# An antibody Fv against a LEA-2 domain protein

Our starting design is an antibody Fv that lies across the strands of a late embryogenesis abundant protein from Camelineae, in the LEA-2 subgroup.

The target sequence, possibly a single domain: MVRSNDVKFQVYDVELTHFDLESNNNLQYSLSLNLSIRNSKSSIGIHYDRFEATVYYMNQRLGAVPMPLFYLGSKSTTLLRALFEGQTLVLLNGNERKKFEDDQKTGVYRIDLKLSINFRVMVLHLVTWPMKPIVRCHLKIPLALGSSNSNGRFDFQSTRCHVGF

The starting design: VH: EVQLQQSGVELVRAGSSVKMSCKASGYTFTSYYMNWVKQRPGQGLEWIGYNLVSTGYTTYNEKFKGKTTLTVDKSSNTAYMQLRSLTSEDSAVYFCARDAEYLPPGILEYWGQGTTLTVSS VL: DIQMTQIPSSLSASLGDRVSISCRASQDINGFLNWYQQKPDGTIKLLIYFTSNLLSGVPSRFSGSGSGTDYSLTISNLEQEDIATYFCQQDFKRTVTFGGGTKLEIK

A model of the two together, with the target as the first chain:
């Protein structure tokens, strides 16, 4: 019916404006993720009935936001922005603390995005049983430098996500 | 109902500074970006920059760095733009504009009515 | 740095006409192109985002198309309320640039 290569989820831009781990283990963060979602099939439409975006750092959940529900017709692409802001207690073991220090030195943080989705496929005006894909994206997100035209070392590379049914 | 109410007409002397306001209502002010756009008479639109209201993080069009300062006051749901060292080229209508929910910040869904600035010698 | 060229600069058409406005970017903008309407009283509203996505509440007689560097706005069955200036705008790679505008009048 719908296969993993029939839908494309891509993070094409990011903005990490705050990522501070305090001495009390409170991680303050502000992260914006820009997604493109494409239905590559010519004969089907997709109703998105549940859509939740969750971000993780070092396998610890930072936050989750519900996303709007929508219909995406055949051969169509839409955009979504997910904004994650808050603070979370994050307890890092020795290895994780070292990885955090490495990320801090490079200014590029390894952050994971999970999309939890329920959607239904429309074929010839008939709607199929719900499908519940899990979308996973492994992101290398540079901390925003605040100065345009600076010689910042890293640009975010657009990242195609893995779709699992 | 989303509304962006901008401050009134400004007539100022060259060389001075001006600070104009954009008061937001009908939505959660801290959940969106606030953009500013310049329109000179008979000309197109120029993007000045935006604030991410929750953090105060600001991105400027390079052309307007050093000329403008964008700030927000969360307690009054008001965004501000200050222009310094005014010249006749700064005479224009200035709009504030809010991004669309769940869309990239460069997609400007709601616009204020505009503030007209006239710079005299 | 991305320049937007909008053609024509002005346009006169009759009620019920179908009109198109062209917008060309100085480089590939990958569909990141939006359209705005500015009424004669100066008020501005968003019509279309990301090439062809019509904003809720915008009449279906408005449509957008294009790819790469070349984009267009089409208005079918022109109505009196469509008297306005229309702007294209790119938002590719965190840059924002507007076209010069197209003033539409009904003759």
């Amino acid at each position: 019916m719908v296969r993993s290569n029939d839908v494309k989820f891509q993070v094409y831009d990011v903005e990490l404006t705050h990522f501070d781990l305090e001495s009390n283990n409170n991680l303050q963060y502000s992260l914006s993720l820009n997604l493109s979602i494409r239905n590559s099939k010519s004969s089907i439409g997709i109703h998105y009935d549940r859509f939740e975006a969750t971000v993780y750092y070092m396998n610890q959940r930072l936050g989750a936001v519900p996303m709007p529900l929508f219909y995406l017709g055949s051969k169509s692409t839409t955009l979504l922005r997910a904004l994650f802001e808050g603070q979370t207690l994050v307890l890092l073991n020795g290895n994780e603390r070292k990885k955090f220090e490495d990320d801090q030195k490079t200014g590029v943080y390894r952050i994971d995005l999970k999309l939890s989705i329920n959607f239904r496929v429309m074929v010839l005006h008939l709607v199929t049983w719900p499908m519940k894909p899990i979308v996973r994206c492994h992101l290398k997100i540079p901390l925003a430098l605040g100065s345009s035209n600076s010689n910042g070392r890293f640009d975010f590379q657009s990242t195609r996500c893995h779709v699992g049914f | 109902e989303v509304q962006l109410q901008q401050s009134g007409v400004e007539l100022v002397r060259a060389g001075s500074s001006v600070k104009m306001s954009c008061k937001a209502s009908g939505y959660t002010f801290t959940s969106y970006y606030m953009n500013w756009v310049k329109q000179r008479p008979g000309q197109g639109l120029e993007w000045i920059g935006y604030n991410l209201v929750s953090t105060g993080y600001t991105t400027y069009n390079e052309k307007f760095k050093g000329k403008t300062t964008l700030t927000v006051d969360k307690s009054s749901n008001t965004a501000y733009m200050q222009l310094r060292s005014l010249t006749s080229e700064d005479s224009a209508v200035y709009f504030c504009a809010r991004d669309a929910e769940y869309l990239p910040p460069g997609i400007l869904e709601y616009w204020g009515q505009g503030t007209t600035l006239t710079v005299s010698s | 740095d991305i320049q937007m060229t909008q053609i024509p600069s002005s346009l006169s058409a009759s009620l019920g006409d179908r009109v198109s406005i062209s917008c060309r970017a100085s480089q590939d903008i990958n569909g990141f192109l939006n359209w705005y309407q500015q009424k004669p009283d100066g008020t501005i509203k968003l019509l279309i985002y990301f090439t062809s996505n019509l904003l809720s509440g915008v009449p279906s007689r408005f449509s957008g198309s294009g790819s790469g560097t070349d984009y267009s706005l089409t208005i079918s069955n022109l109505e009196q309320e469509d008297i306005a200036t229309y702007f294209c705008q790119q938002d590719f790679k965190r840059t924002v640039t507007f076209g010069g505008g197209t003033k539409l009048e009904i003759k």

Every structure and binding effect here is computed, and none is measured. Numbering runs sequentially along each chain, without an antibody scheme.

In the middle, CDR-H3 meets target R81 through a backbone pairing and a salt bridge. VL F32 and F50 rest against target L79, VL R94 pairs with target D13 and E15, and CDR-H2 reaches target L83 and E85. Each step modifies the best design so far, the parent.

## The VH loops and their neighbours

We begin with VH Y102F/P104R. The tyrosine lies against target M67 and P68, its backbone bonded to R81, and the proline touches target N34 and L79. Predicted affinity turns out far lower. The variant has no reliable pose, so we cannot tell which change is responsible.

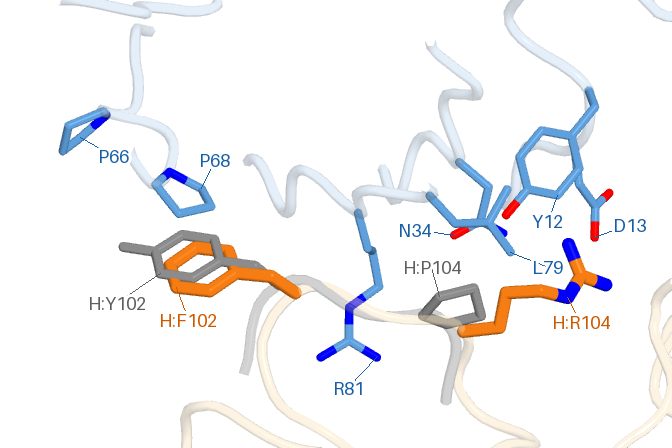
VH Y102F/P104R near target P68, L79 and R81, with old side chains gray, new ones orange and target residues blue. These views use one predicted model apiece and draw its polar contacts as dashes; the text follows the consensus of the predictions, so the two can differ.

Next comes VH L52F/P105R. The leucine touches target L83, while the proline only grazes target N34 and R81. Modelled engagement of the target intensifies, and this becomes the parent. VH F52 keeps the L83 contact, and VH R105 forms salt bridges with target D13 and E15, though CDR-H3 gives up some packing. Positive charge beside these acids is a plausible benefit, but the two changes arrive together.

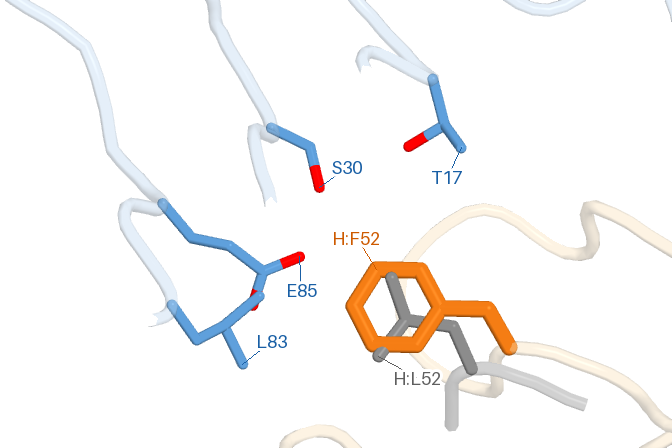
VH L52F with target T17, L83 and E85.

VH D99W/R105L replaces two charges, the aspartate paired with target R81 and the arginine paired with D13 and E15. In silico, this should lower affinity. Both new side chains lean on target R81, and the salt bridges at both positions vanish. Hydrophobic contact seems a poor substitute on this charged surface.

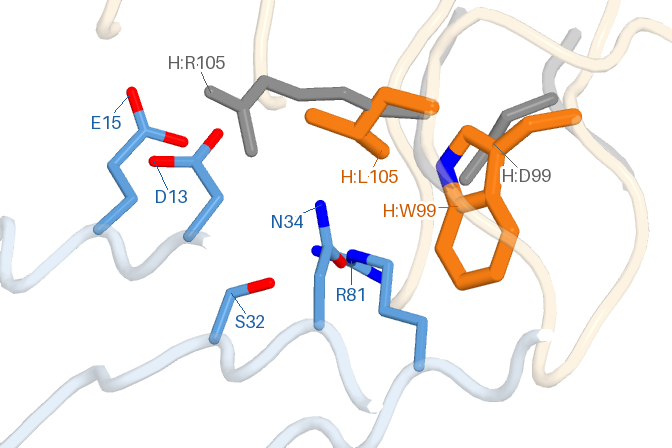
VH D99W/R105L with target D13, E15 and R81.

Now take VH Y33R/L103V. The tyrosine hydrogen-bonds to target E15 and touches R81, which the leucine engages through a backbone hydrogen bond. With these changes, the predicted interaction is badly undermined. No dependable pose emerges. The new arginine might repel target R81, or the branched valine might strain the loop.

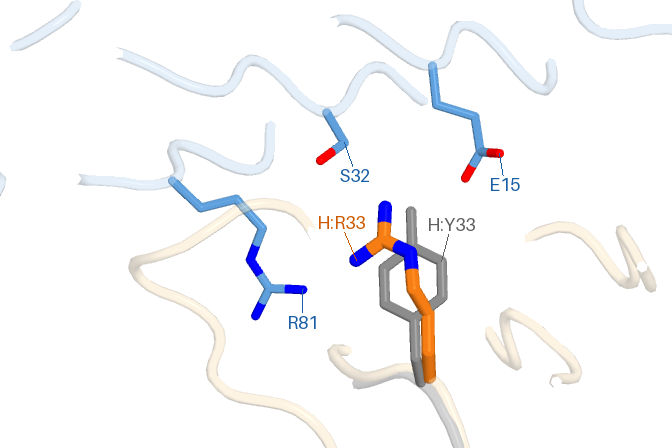
VH Y33R, laid onto the earlier design's pose, with target E15 and R81.

We then combine VH A100L with VL F32M. The alanine just brushes target R81, and the phenylalanine sits against target Y12 and L79. Introduced into the parent, the pair produces a large loss in computed binding. Again the pose is uncertain. Crowding beside target R81 and the loss of a flat ring are both possible causes.

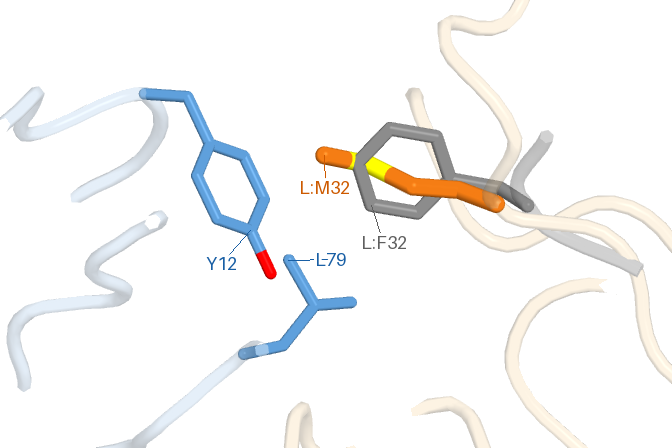
VL F32M with target Y12 and L79.

VH F29S changes a CDR-H1 residue with no steady target contact. For this variant, the predicted strength of binding grows, giving us a new parent. The serine makes no steady contact either. However, VH S31 gains a hydrogen bond to target E85, and VH Y102 and P104 recover contacts with target M67 and N34, while VH F52 leaves target L83. The effect looks indirect, perhaps through a resettling of the loops.

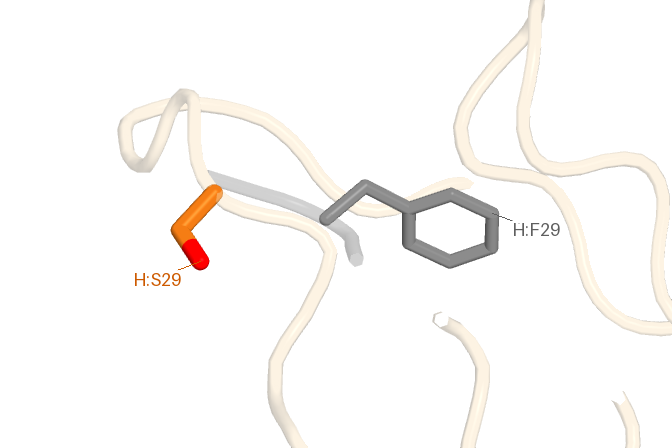
VH F29S, with the old binder laid onto the new pose and no target residue close enough to draw.

VH Y102L alters the residue lying on target M67 and P68. Computed affinity comes out far lower. The leucine keeps the backbone bond to target R81 and still touches P68, but loses M67. This suggests that the backbone pairing is not enough, and that tyrosine's shape and reach matter.

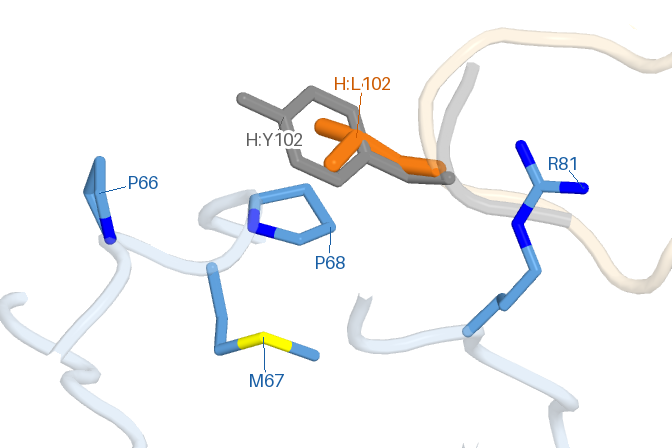
VH Y102L with target M67, P68 and R81.

## The VL framework beside target T78

VL Y49F removes the hydroxyl from a framework tyrosine that skims target T78. Predicted engagement intensifies, and we carry the change forward. The phenylalanine lightly touches target T78 and L79. Farther off, VH S31 now meets target L83 and VH F52 meets T17. A less polar ring may seat better here, though such faint contacts explain little.

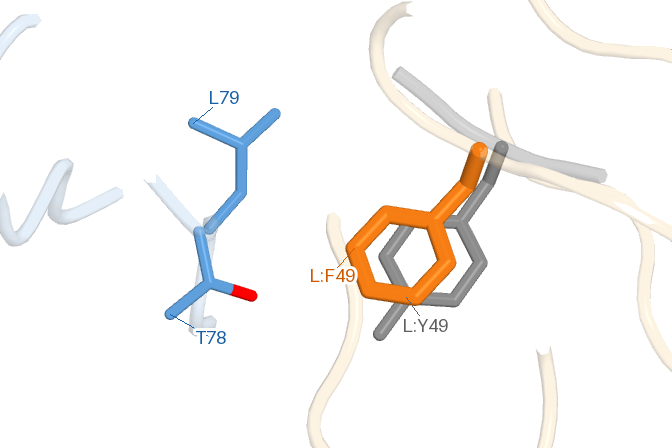
VL Y49F with target T78 and L79.

VL F49G removes that ring, with its light touch on target T78 and L79. In silico, this should lower affinity sharply. Glycine makes no steady contact, VL N53 loses its hydrogen bond to target T78, and VH P104 leaves target N34. VH Y33 and Y50 gain contacts with target E15, without making up the loss. The ring probably supports neighbouring binder residues, a job needing no hydroxyl.

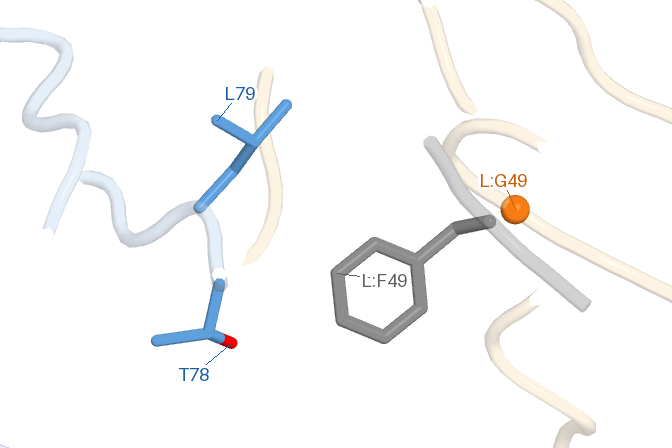
VL F49G with target T78 and L79.

## The flanks and centre of the interface

VH S54A trims a serine that by now only grazes target E85. The modelled interaction is essentially undisturbed, and we keep the parent. The alanine has no steady contact, and some contacts elsewhere lapse, including the salt bridge from VL R94 to target E15. This hydroxyl appears dispensable.

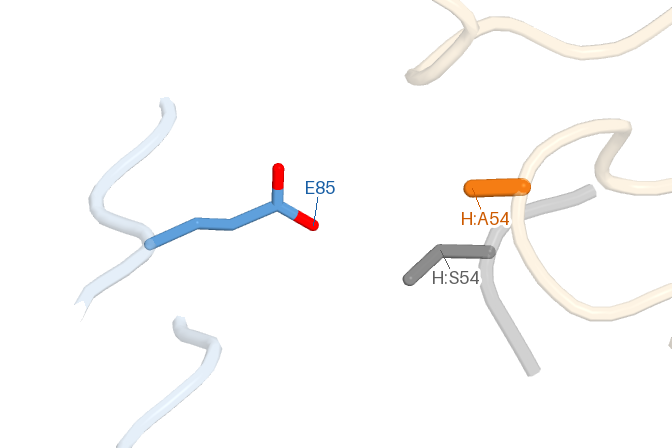
VH S54A with target E85.

In VL F92Y/R94D, the phenylalanine has no steady contact, whereas the arginine pairs with target D13 and E15 and bonds to the V14 backbone. Placed in the parent, these changes produce a loss in predicted binding. Neither new residue holds on to the target. Putting an acid opposite two acids is the likelier cause, although neither change is tested alone.

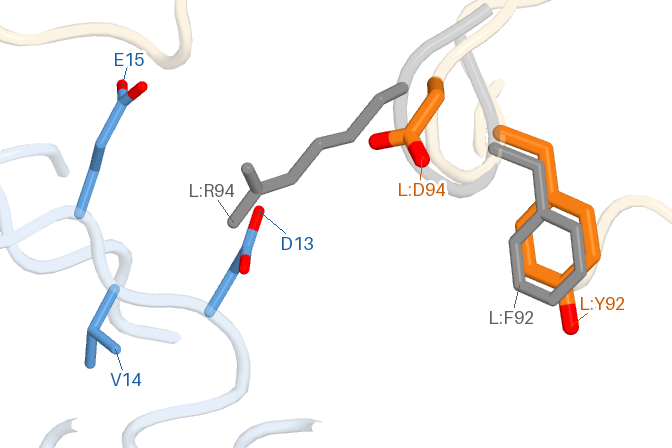
VL F92Y/R94D with target D13, V14 and E15.

VH Y102W with VL F50L changes two rings, one on target M67 and P68, the other on target T77 and L79. The computed strength of binding shrinks greatly. There is no trustworthy pose to inspect. Tryptophan may be too bulky, or leucine may cover the strand poorly.

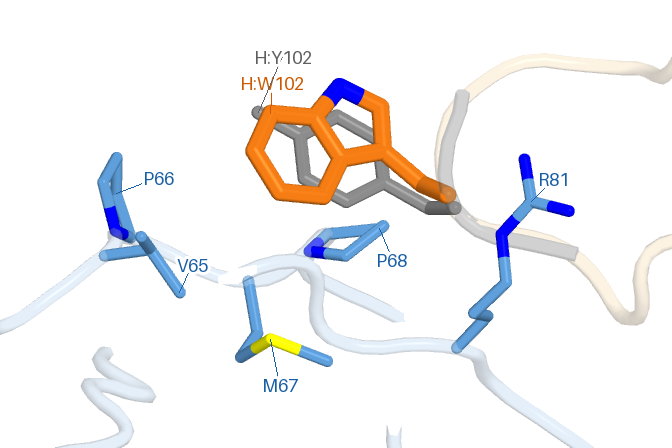
VH Y102W with target M67, P68 and R81.

VH S31K lengthens a residue that touches target L83 and hydrogen-bonds to E85. Predicted affinity turns out about unchanged, so the parent stays. The lysine bonds to the backbone of target E85, forms no salt bridge and loses L83. A nearby acid, it seems, does not guarantee a reward for positive charge.

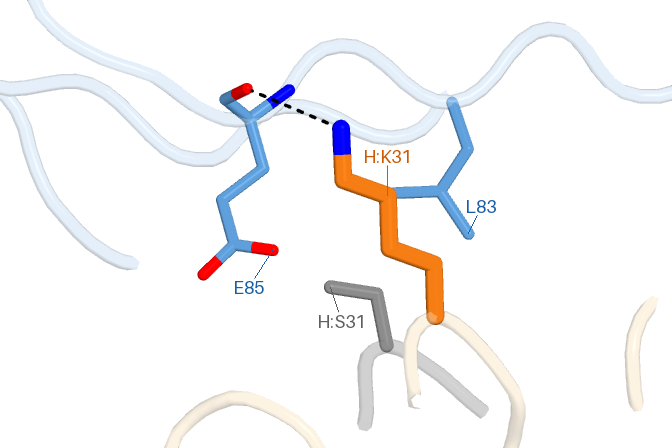
VH S31K with target L83 and E85.

VH R105L, by itself, replaces the arginine now paired with target E15. Modelled engagement wanes. The leucine merely brushes target E15 and R81, and new contacts from VH Y50, F52 and Y57 do not compensate. This single change supports the idea that the arginine's charge contributes.

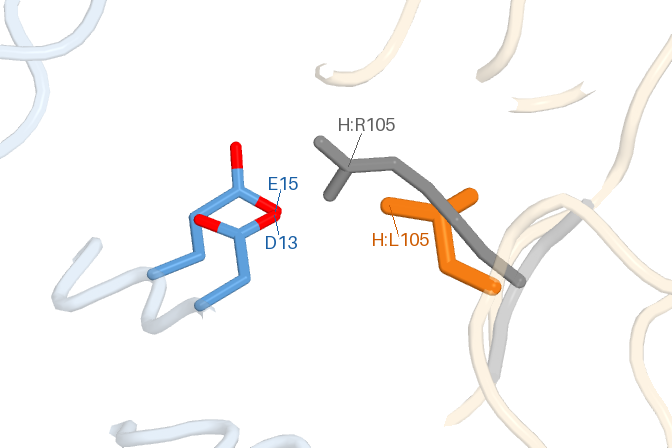
VH R105L with target D13 and E15.

## The whole interface

The best design carries VH F29S/L52F/P105R and VL Y49F. It is predicted to bind far better than the start, with a confidently modelled interface.

Its sequence: VH: EVQLQQSGVELVRAGSSVKMSCKASGYTSTSYYMNWVKQRPGQGLEWIGYNFVSTGYTTYNEKFKGKTTLTVDKSSNTAYMQLRSLTSEDSAVYFCARDAEYLPRGILEYWGQGTTLTVSS VL: DIQMTQIPSSLSASLGDRVSISCRASQDINGFLNWYQQKPDGTIKLLIFFTSNLLSGVPSRFSGSGSGTDYSLTISNLEQEDIATYFCQQDFKRTVTFGGGTKLEIK

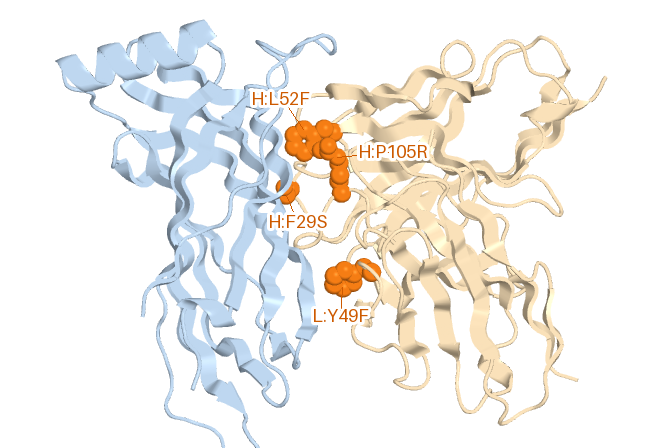
The final complex, with the target pale blue, the binder pale orange and side chains that differ from the start as orange spheres.

So what does this target want? The predictions favor arginines at VH 105 and VL 94, facing the target's acidic D13 and E15. For target R81, they favor keeping VH D99 and the backbone hydrogen bonds from VH 100 to 103. Tyrosine is preferred at VH 102, over target M67 and P68.

Around target L79, the favored design retains VH P104, VL F32 and VL F50, though these are only varied in pairs. VL N53 bonds to target T77 and T78, and phenylalanine is the best residue tried at VL 49. Serine is preferred to phenylalanine at VH 29, while VH 31 and 54 tolerate the changes tried.

The predictions argue against trading salt bridges for hydrophobic contact, facing the acidic patch with another acid, replacing VH Y102, or stripping the ring from VL 49.